Client: The target is a DUF3253 domain-containing protein from Alphaproteobacteria: MSDPLDALEAAILRLVTERGPGGTISPTDAARAVGGDHPDGWGPLMQPARKIAVRLMKEGRLVITRKGKPVDPDDFRGVYRLSLPSGE

The starting nanobody, numbered sequentially along its chain, is: EVQLLESGGGLVQPGGSLRLSCAASGRLSGLIGMAWFRQAPGKERELVSEIARSGYAVYADSVKGRFTISRDNSKNTLYLQMNSLKPEDTAVYYCNALIPRGRRTIQYWGQGTLVTVSS

Folding the sequences together gives this model.
Amino acid sequence: MSDPLDALEAAILRLVTERGPGGTISPTDAARAVGGDHPDGWGPLMQPARKIAVRLMKEGRLVITRKGKPVDPDDFRGVYRLSLPSGE
Amino acid sequence: EVQLLESGGGLVQPGGSLRLSCAASGRLSGLIGMAWFRQAPGKERELVSEIARSGYAVYADSVKGRFTISRDNSKNTLYLQMNSLKPEDTAVYYCNALIPRGRRTIQYWGQGTLVTVSS
Repeated sequence: MSDPLDALEAAILRLVTERGPGGTISPTDAARAVGGDHPDGWGPLMQPARKIAVRLMKEGRLVITRKGKPVDPDDFRGVYRLSLPSGE
Repeated sequence: EVQLLESGGGLVQPGGSLRLSCAASGRLSGLIGMAWFRQAPGKERELVSEIARSGYAVYADSVKGRFTISRDNSKNTLYLQMNSLKPEDTAVYYCNALIPRGRRTIQYWGQGTLVTVSS
């Protein structure tokens, strides 16, 4: 059985790249791309998506934002968005 | 650099099958995934299917059950087996590779291969 987690990472990176600088996606967009539109499919992917996003942010490859501002990747909660790092 | 060369397009009757190939060459290390996109006349380009490094594949709803994506890593070749073709599948099909370059992730595109499904 193939591992959906690297597909989830690929989905995050493809979707933010397609949005381009200044755009954002929700983590649900990536989870649906892998797990389908039914909540039973995408719901279990939300925590893995959060962990992948935190790792990518620490590597400088992604920014997690809330209300348009970058979060502390070790201490944030609530609704968040994903985007490309700015100016880079 | 990266080159993607598609082949296998052509004219086929509804209900028919085609197999698209995409030969990838160049600096492929770190590749995250490969994909097929398509663009029909007057429409936006859309994702048809993507295969991740692990082999996990996802499909657009419109092609599920009819199309199969696969990859031969020893030949760096991506395939799309298209069965039960419909006129709605008529489009230029593009190979795509997603590769990290530094802190950016770059999409590389082929030139496309035309698929026409018509009576």

Consultant: All structures and outcomes here are computational predictions, not measurements.

Client: In what direction, if any, would Glu50Trp/Gly55Asn move binding?

Consultant: Sharply downward, by prediction. In the binder's CDR2, Glu50 forms a salt bridge with target Arg14, while Gly55 grazes target Ser2. The variant has no reliable pose. Trading the acid for a bulky, neutral ring is a plausible cause, though Asn55 may contribute.

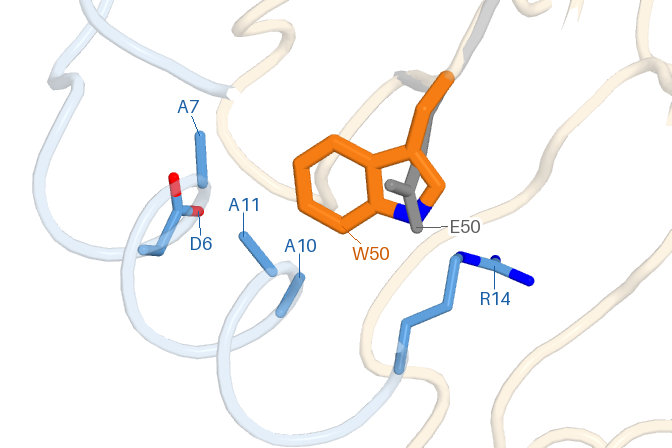
Glu50Trp is overlaid on the starting pose near target Ala10 and Arg14, with the old side chain gray, the new one orange and target residues blue. Each close-up shows one of several predicted models, with close polar atoms joined by dashes; the text follows the consensus of the predictions, so the two can differ.

Client: Suppose I introduce Glu50Trp/Arg53His/Arg103Glu/Thr105Gln. What happens?

Consultant: Predicted binding falls steeply, again without a dependable pose. Besides losing Glu50, this alters Arg53, near target Asp6, and two CDR3 residues: Arg103, against target Gly60, and Thr105, brushing target Leu13, Thr17 and Arg61. Trp50 is the shared suspect, but is not isolated.

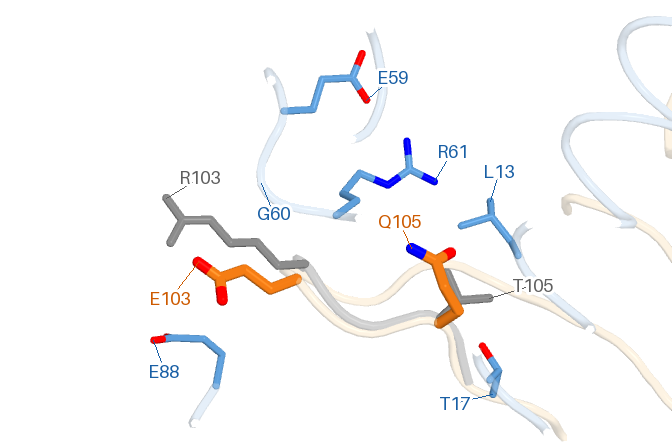
Thr105Gln and Arg103Glu are overlaid on the starting pose near target Leu13, Thr17, Gly60 and Arg61.

Client: Is Met34Trp/Thr105Trp predicted to bind more strongly?

Consultant: No, it appears to bind more weakly. CDR1 position 34 only skims target Arg14 either way. Trp105 gains packing against target Leu13, Arg61 and Leu84, but binder Tyr56 loses target Val34, and binder Leu98 loses target Ala10. The added bulk may unseat existing contacts.

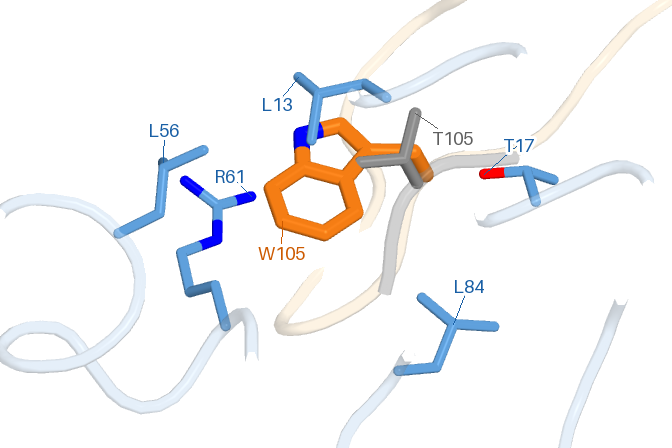
Thr105Trp is shown with target Leu13, Arg61 and Leu84.

Client: Which way would Ile32Leu/Val58Ile move binding?

Consultant: Upward, in the prediction, making this the running best. CDR1 position 32 goes from packing on target Leu13 to lightly touching it and target Glu9 and Ala10. In CDR2, the longer Ile58 rests against target Val34, which valine hardly reached. Binder Tyr56 gains a hydrogen bond to that residue's backbone, and binder Thr105 settles against target Leu13. Better nonpolar fit may explain the gain.

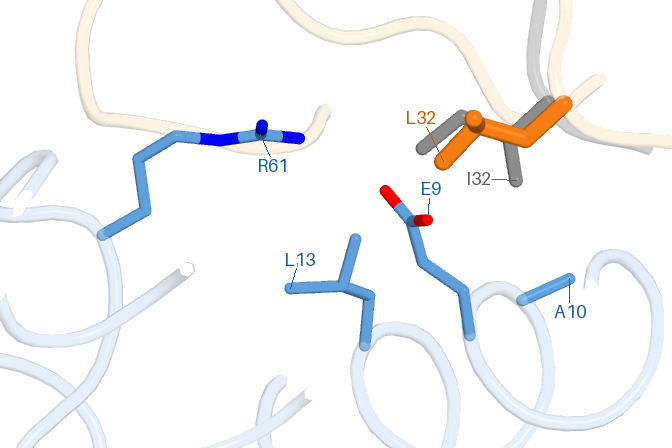
Ile32Leu is shown with target Glu9, Ala10, Leu13 and Arg61.

Client: What happens if I add Pro100Arg/Gln107Glu?

Consultant: Predicted binding increases, and both CDR3 replacements join the running best. Gln107's hydrogen bond to target Arg14 becomes a salt bridge, and Arg100 packs against target Arg61, which proline only grazed. These gains may outweigh the like charges now close together: binder Glu107 with target Glu18, and the two packed arginines. The Tyr56 hydrogen bond and Thr105 packing just gained are lost.

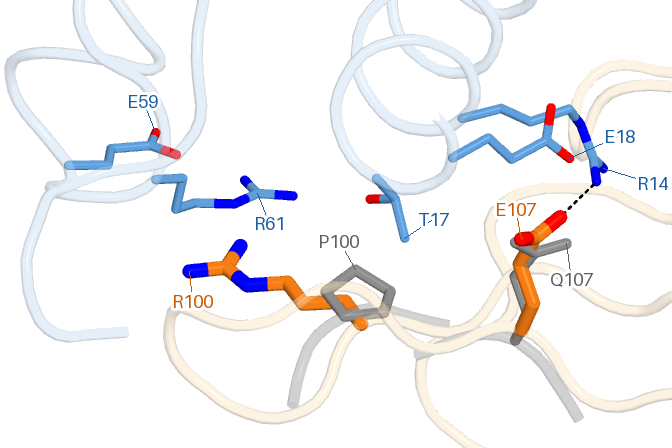
Gln107Glu and Pro100Arg are shown with target Arg14, Glu18 and Arg61.

Client: Is Gly33Ala/Ile58Val/Arg100Pro/Ile106Val expected to bind more strongly?

Consultant: No, it appears comparable, so the running best stays. Val58 still packs on target Val34, Pro100 loosens the contact with target Arg61, Ala33 in CDR1 brushes target Ala10 and Arg14, and position 106 has no steady contact. Neither Ile58 nor Arg100 looks indispensable.

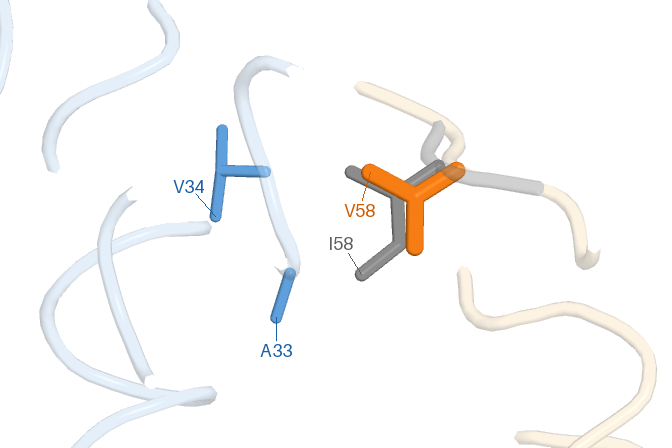
Ile58Val is shown with target Ala33 and Val34.

Client: In what direction would Ala35Glu/Ser54Asn move binding?

Consultant: Far downward, by prediction, with no trustworthy pose. Binder Ser54 in CDR2 hydrogen-bonds to target Asp6 and the backbone of target Asp3, while binder Ala35 in CDR1 just reaches target Arg14. Either larger side chain might crowd its site; an acid near an arginine is no guarantee.

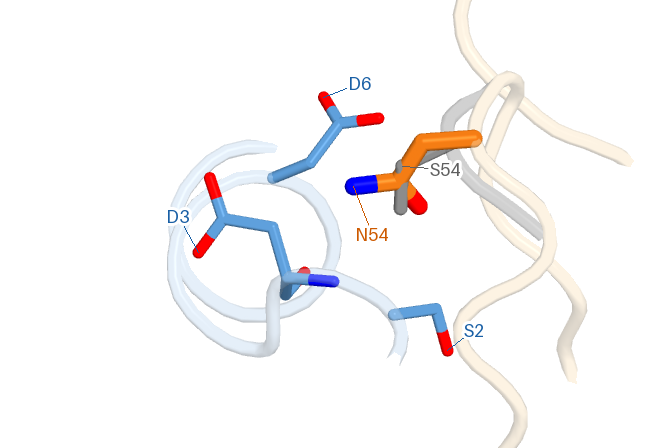
Ser54Asn is overlaid on the running best's pose near target Ser2, Asp3 and Asp6.

Client: Suppose I introduce Leu31Ile/Gly33Ala/Ile58Asn/Glu107Gln. What happens?

Consultant: Predicted binding stays about level. Binder position 31 makes no steady contact, Ala33 touches lightly as before, and even polar Asn58 packs on target Val34. Gln107 returns to a hydrogen bond with target Arg14, giving up the salt bridge but also the like-charge pairing with target Glu18. Those effects may offset each other.

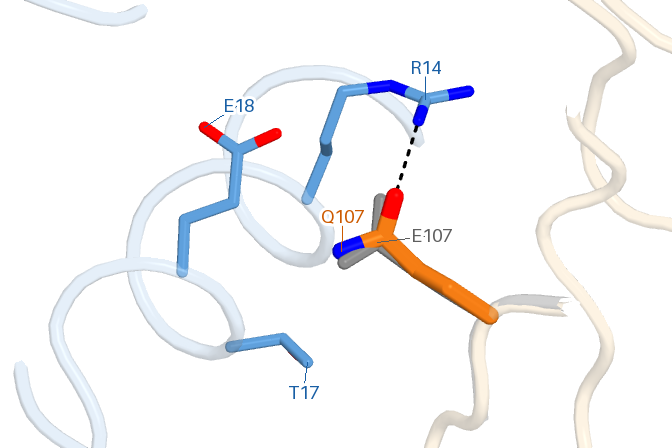
Glu107Gln is shown with target Arg14, Thr17 and Glu18.

Client: Is Tyr56Ile/Ile58Pro predicted to bind more strongly?

Consultant: No, it appears far weaker, and its pose is uncertain. Tyr56 in CDR2 spreads across target Ser2, Asp3, Pro4, Ala7 and Val34, and Ile58 also rests on that valine. Isoleucine probably cannot match the ring's reach, and proline may distort the binder's backbone.

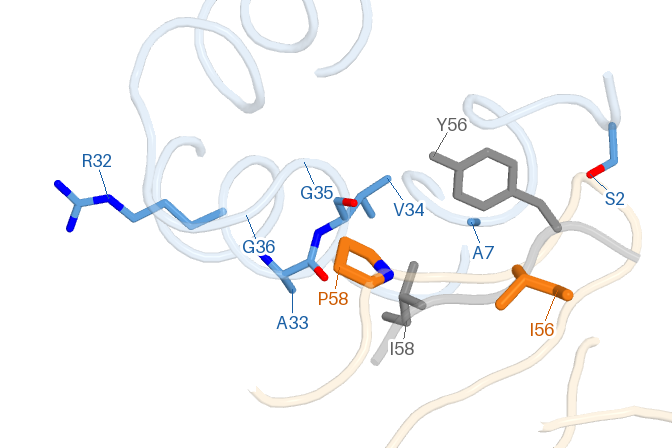
Tyr56Ile and Ile58Pro are overlaid on the running best's pose near target Ser2, Ala7 and Val34.

Client: Which way would Ser29Asp/Gly33Ala/Ser54Gly/Ile106Val move binding?

Consultant: Upward, in the prediction, and all four enter the running best. The contacts do not explain it. Binder positions 29 and 106 have no steady partner, Ala33 only brushes target Ala10 and Arg14, and Gly54 gives up serine's hydrogen bonds, merely skimming target Ser2 and Asp6. Glycine may relax the loop, but no replacement can take individual credit.

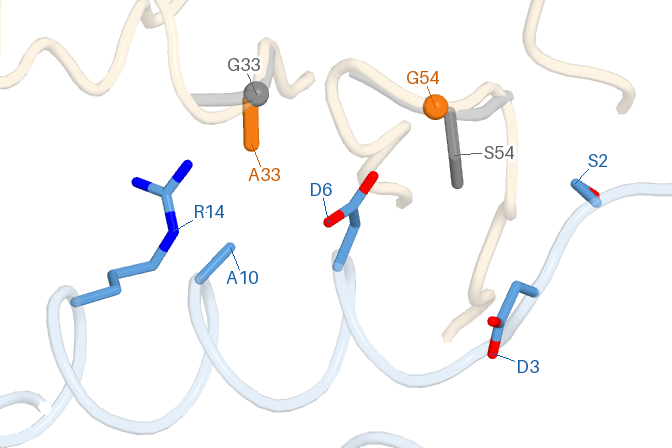
Ser54Gly and Gly33Ala are shown with target Ser2, Asp6, Ala10 and Arg14.

Client: What happens with Glu50Asp/Tyr56Ile/Arg100Gly/Gly102Lys?

Consultant: Predicted binding drops sharply. Asp50 keeps the salt bridge to target Arg14, but Ile56 no longer reaches target Val34. In CDR3, Gly100 loses the packing on target Arg61, Lys102 loses glycine's faint contact there, and Arg103 leaves target Gly60. Reduced packing at both ends of the interface may be responsible.

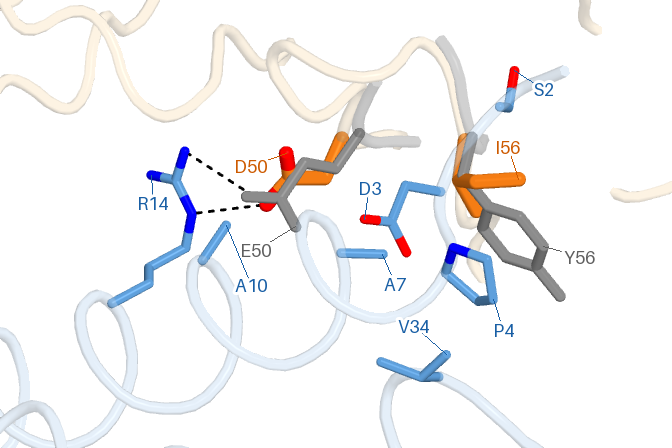
Tyr56Ile and Glu50Asp are shown with target Pro4, Ala7, Arg14 and Val34.

Client: Is Gly54Asp/Tyr56Arg/Arg100Asn/Glu107Ser expected to bind more strongly?

Consultant: No, it appears much weaker. Asp54 gains a backbone hydrogen bond to target Asp6 but puts two acids together. Arg56 retains only target Pro4 and Ala7 of tyrosine's partners. Asn100 hardly touches target Arg61, and Ser107 loses the salt bridge to target Arg14. Several liabilities probably add up.

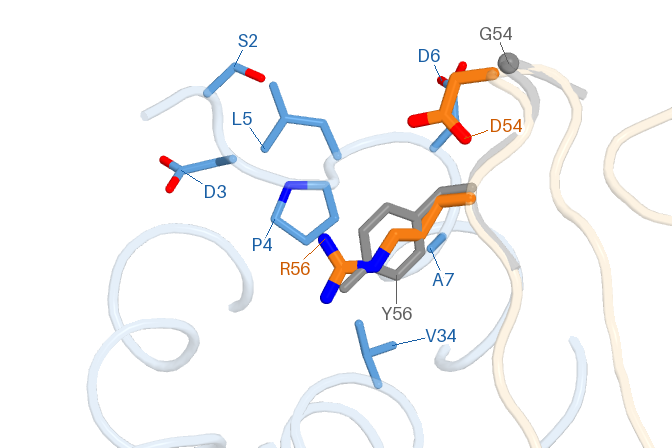
Tyr56Arg and Gly54Asp are shown with target Pro4, Asp6, Ala7 and Val34.

Client: In what direction would Arg53Val/Gly54Ala/Arg100Lys/Gly102Asp move binding?

Consultant: Steeply downward, by prediction, leaving no reliable pose. In the running best, binder Arg53 forms a salt bridge with target Asp6, which valine cannot make. The other replacements alter contacts with target Ser2, Asp6 and Arg61 and remove two flexible glycines, so the cause is uncertain.

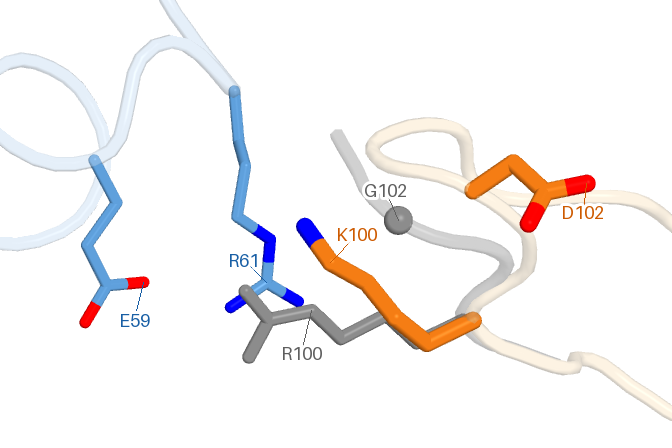
Arg100Lys and Gly102Asp are overlaid on the running best's pose near target Glu59 and Arg61.

Client: Suppose I introduce Leu32Gln/Leu98Gln. What happens?

Consultant: Predicted binding decreases greatly, with no dependable pose. Leu98 in CDR3 packs on target Ala10 and Arg14, while binder Leu32 grazes target Ala10, Leu13 and Arg61. Polar amides likely suit this largely nonpolar patch of helix poorly.

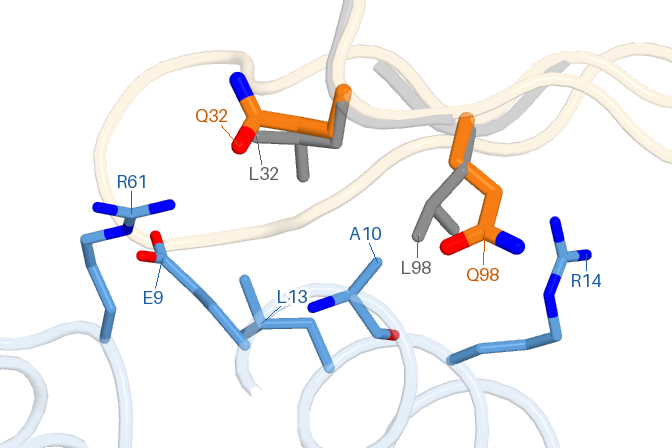
Leu98Gln and Leu32Gln are overlaid on the running best's pose near target Ala10, Leu13 and Arg14.

Client: Is Tyr56Lys/Thr105Ile predicted to bind more strongly?

Consultant: No, it appears far weaker, and no clear pose emerges. Binder Thr105 only brushes target Leu13 and Thr17, so losing Tyr56's broad contact seems the likelier cause. Lysine offers no flat ring to lay over target Pro4, Ala7 and Val34.

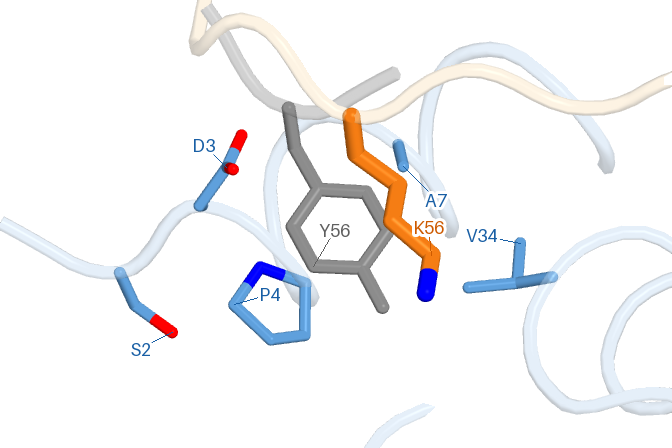
Tyr56Lys is shown with target Ser2, Asp3, Pro4, Ala7 and Val34.

Client: Which way would Leu32Thr/Ala52Trp/Arg53Tyr/Tyr56Gln move binding?

Consultant: Far downward, in the prediction, without a trustworthy pose. Ala52 in CDR2 sits against target Asp6 and Ala7, probably leaving little room for tryptophan. The variant also removes Arg53's charge, Tyr56's ring and Leu32's side chain near target Leu13, so their effects cannot be separated.

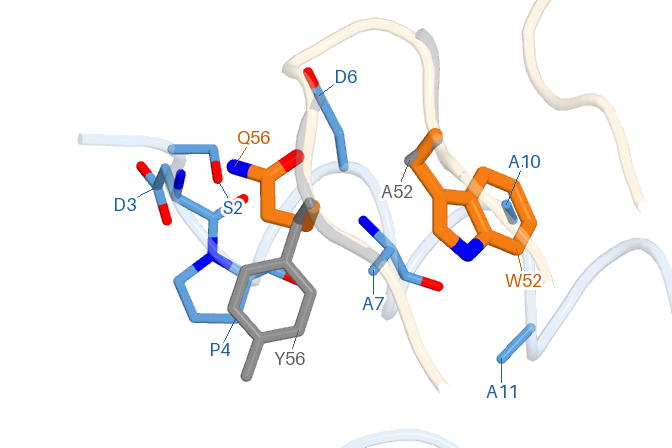
Tyr56Gln and Ala52Trp are overlaid on the running best's pose near target Pro4, Asp6 and Ala7.

Client: Which design comes out best overall?

Consultant: The one carrying Ser29Asp/Ile32Leu/Gly33Ala/Ser54Gly/Val58Ile/Pro100Arg/Ile106Val/Gln107Glu. It has a confidently modelled interface and is predicted to bind far better than the start: EVQLLESGGGLVQPGGSLRLSCAASGRLDGLLAMAWFRQAPGKERELVSEIARGGYAIYADSVKGRFTISRDNSKNTLYLQMNSLKPEDTAVYYCNALIRRGRRTVEYWGQGTLVTVSS

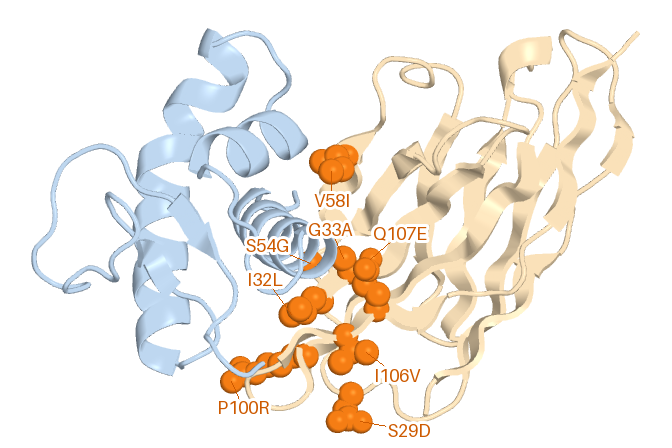
The whole final complex is shown with the target pale blue, the binder pale orange and side chains that differ from the start as orange spheres.

Client: What does this target want from a binder?

Consultant: The predictions favor surrounding target Arg14 with an acid at binder position 50, packing from framework Phe37 and CDR3 Leu98, a hydrogen bond from Asn96, and glutamate or glutamine at 107. Around the target's N-terminus, they favor the binder's small Ala52, Arg53 paired with target Asp6, glycine or serine at 54, and Tyr56 reaching across to target Val34. Leucine suits binder position 32, while 58 and 100 appear more tolerant.

They disfavor variants that replace binder Tyr56, remove the charge at 50 or 53, make Leu32 and Leu98 polar, or put tryptophan at 52 or at 34 and 105. Every step combines replacements, so these preferences for individual positions remain inferences.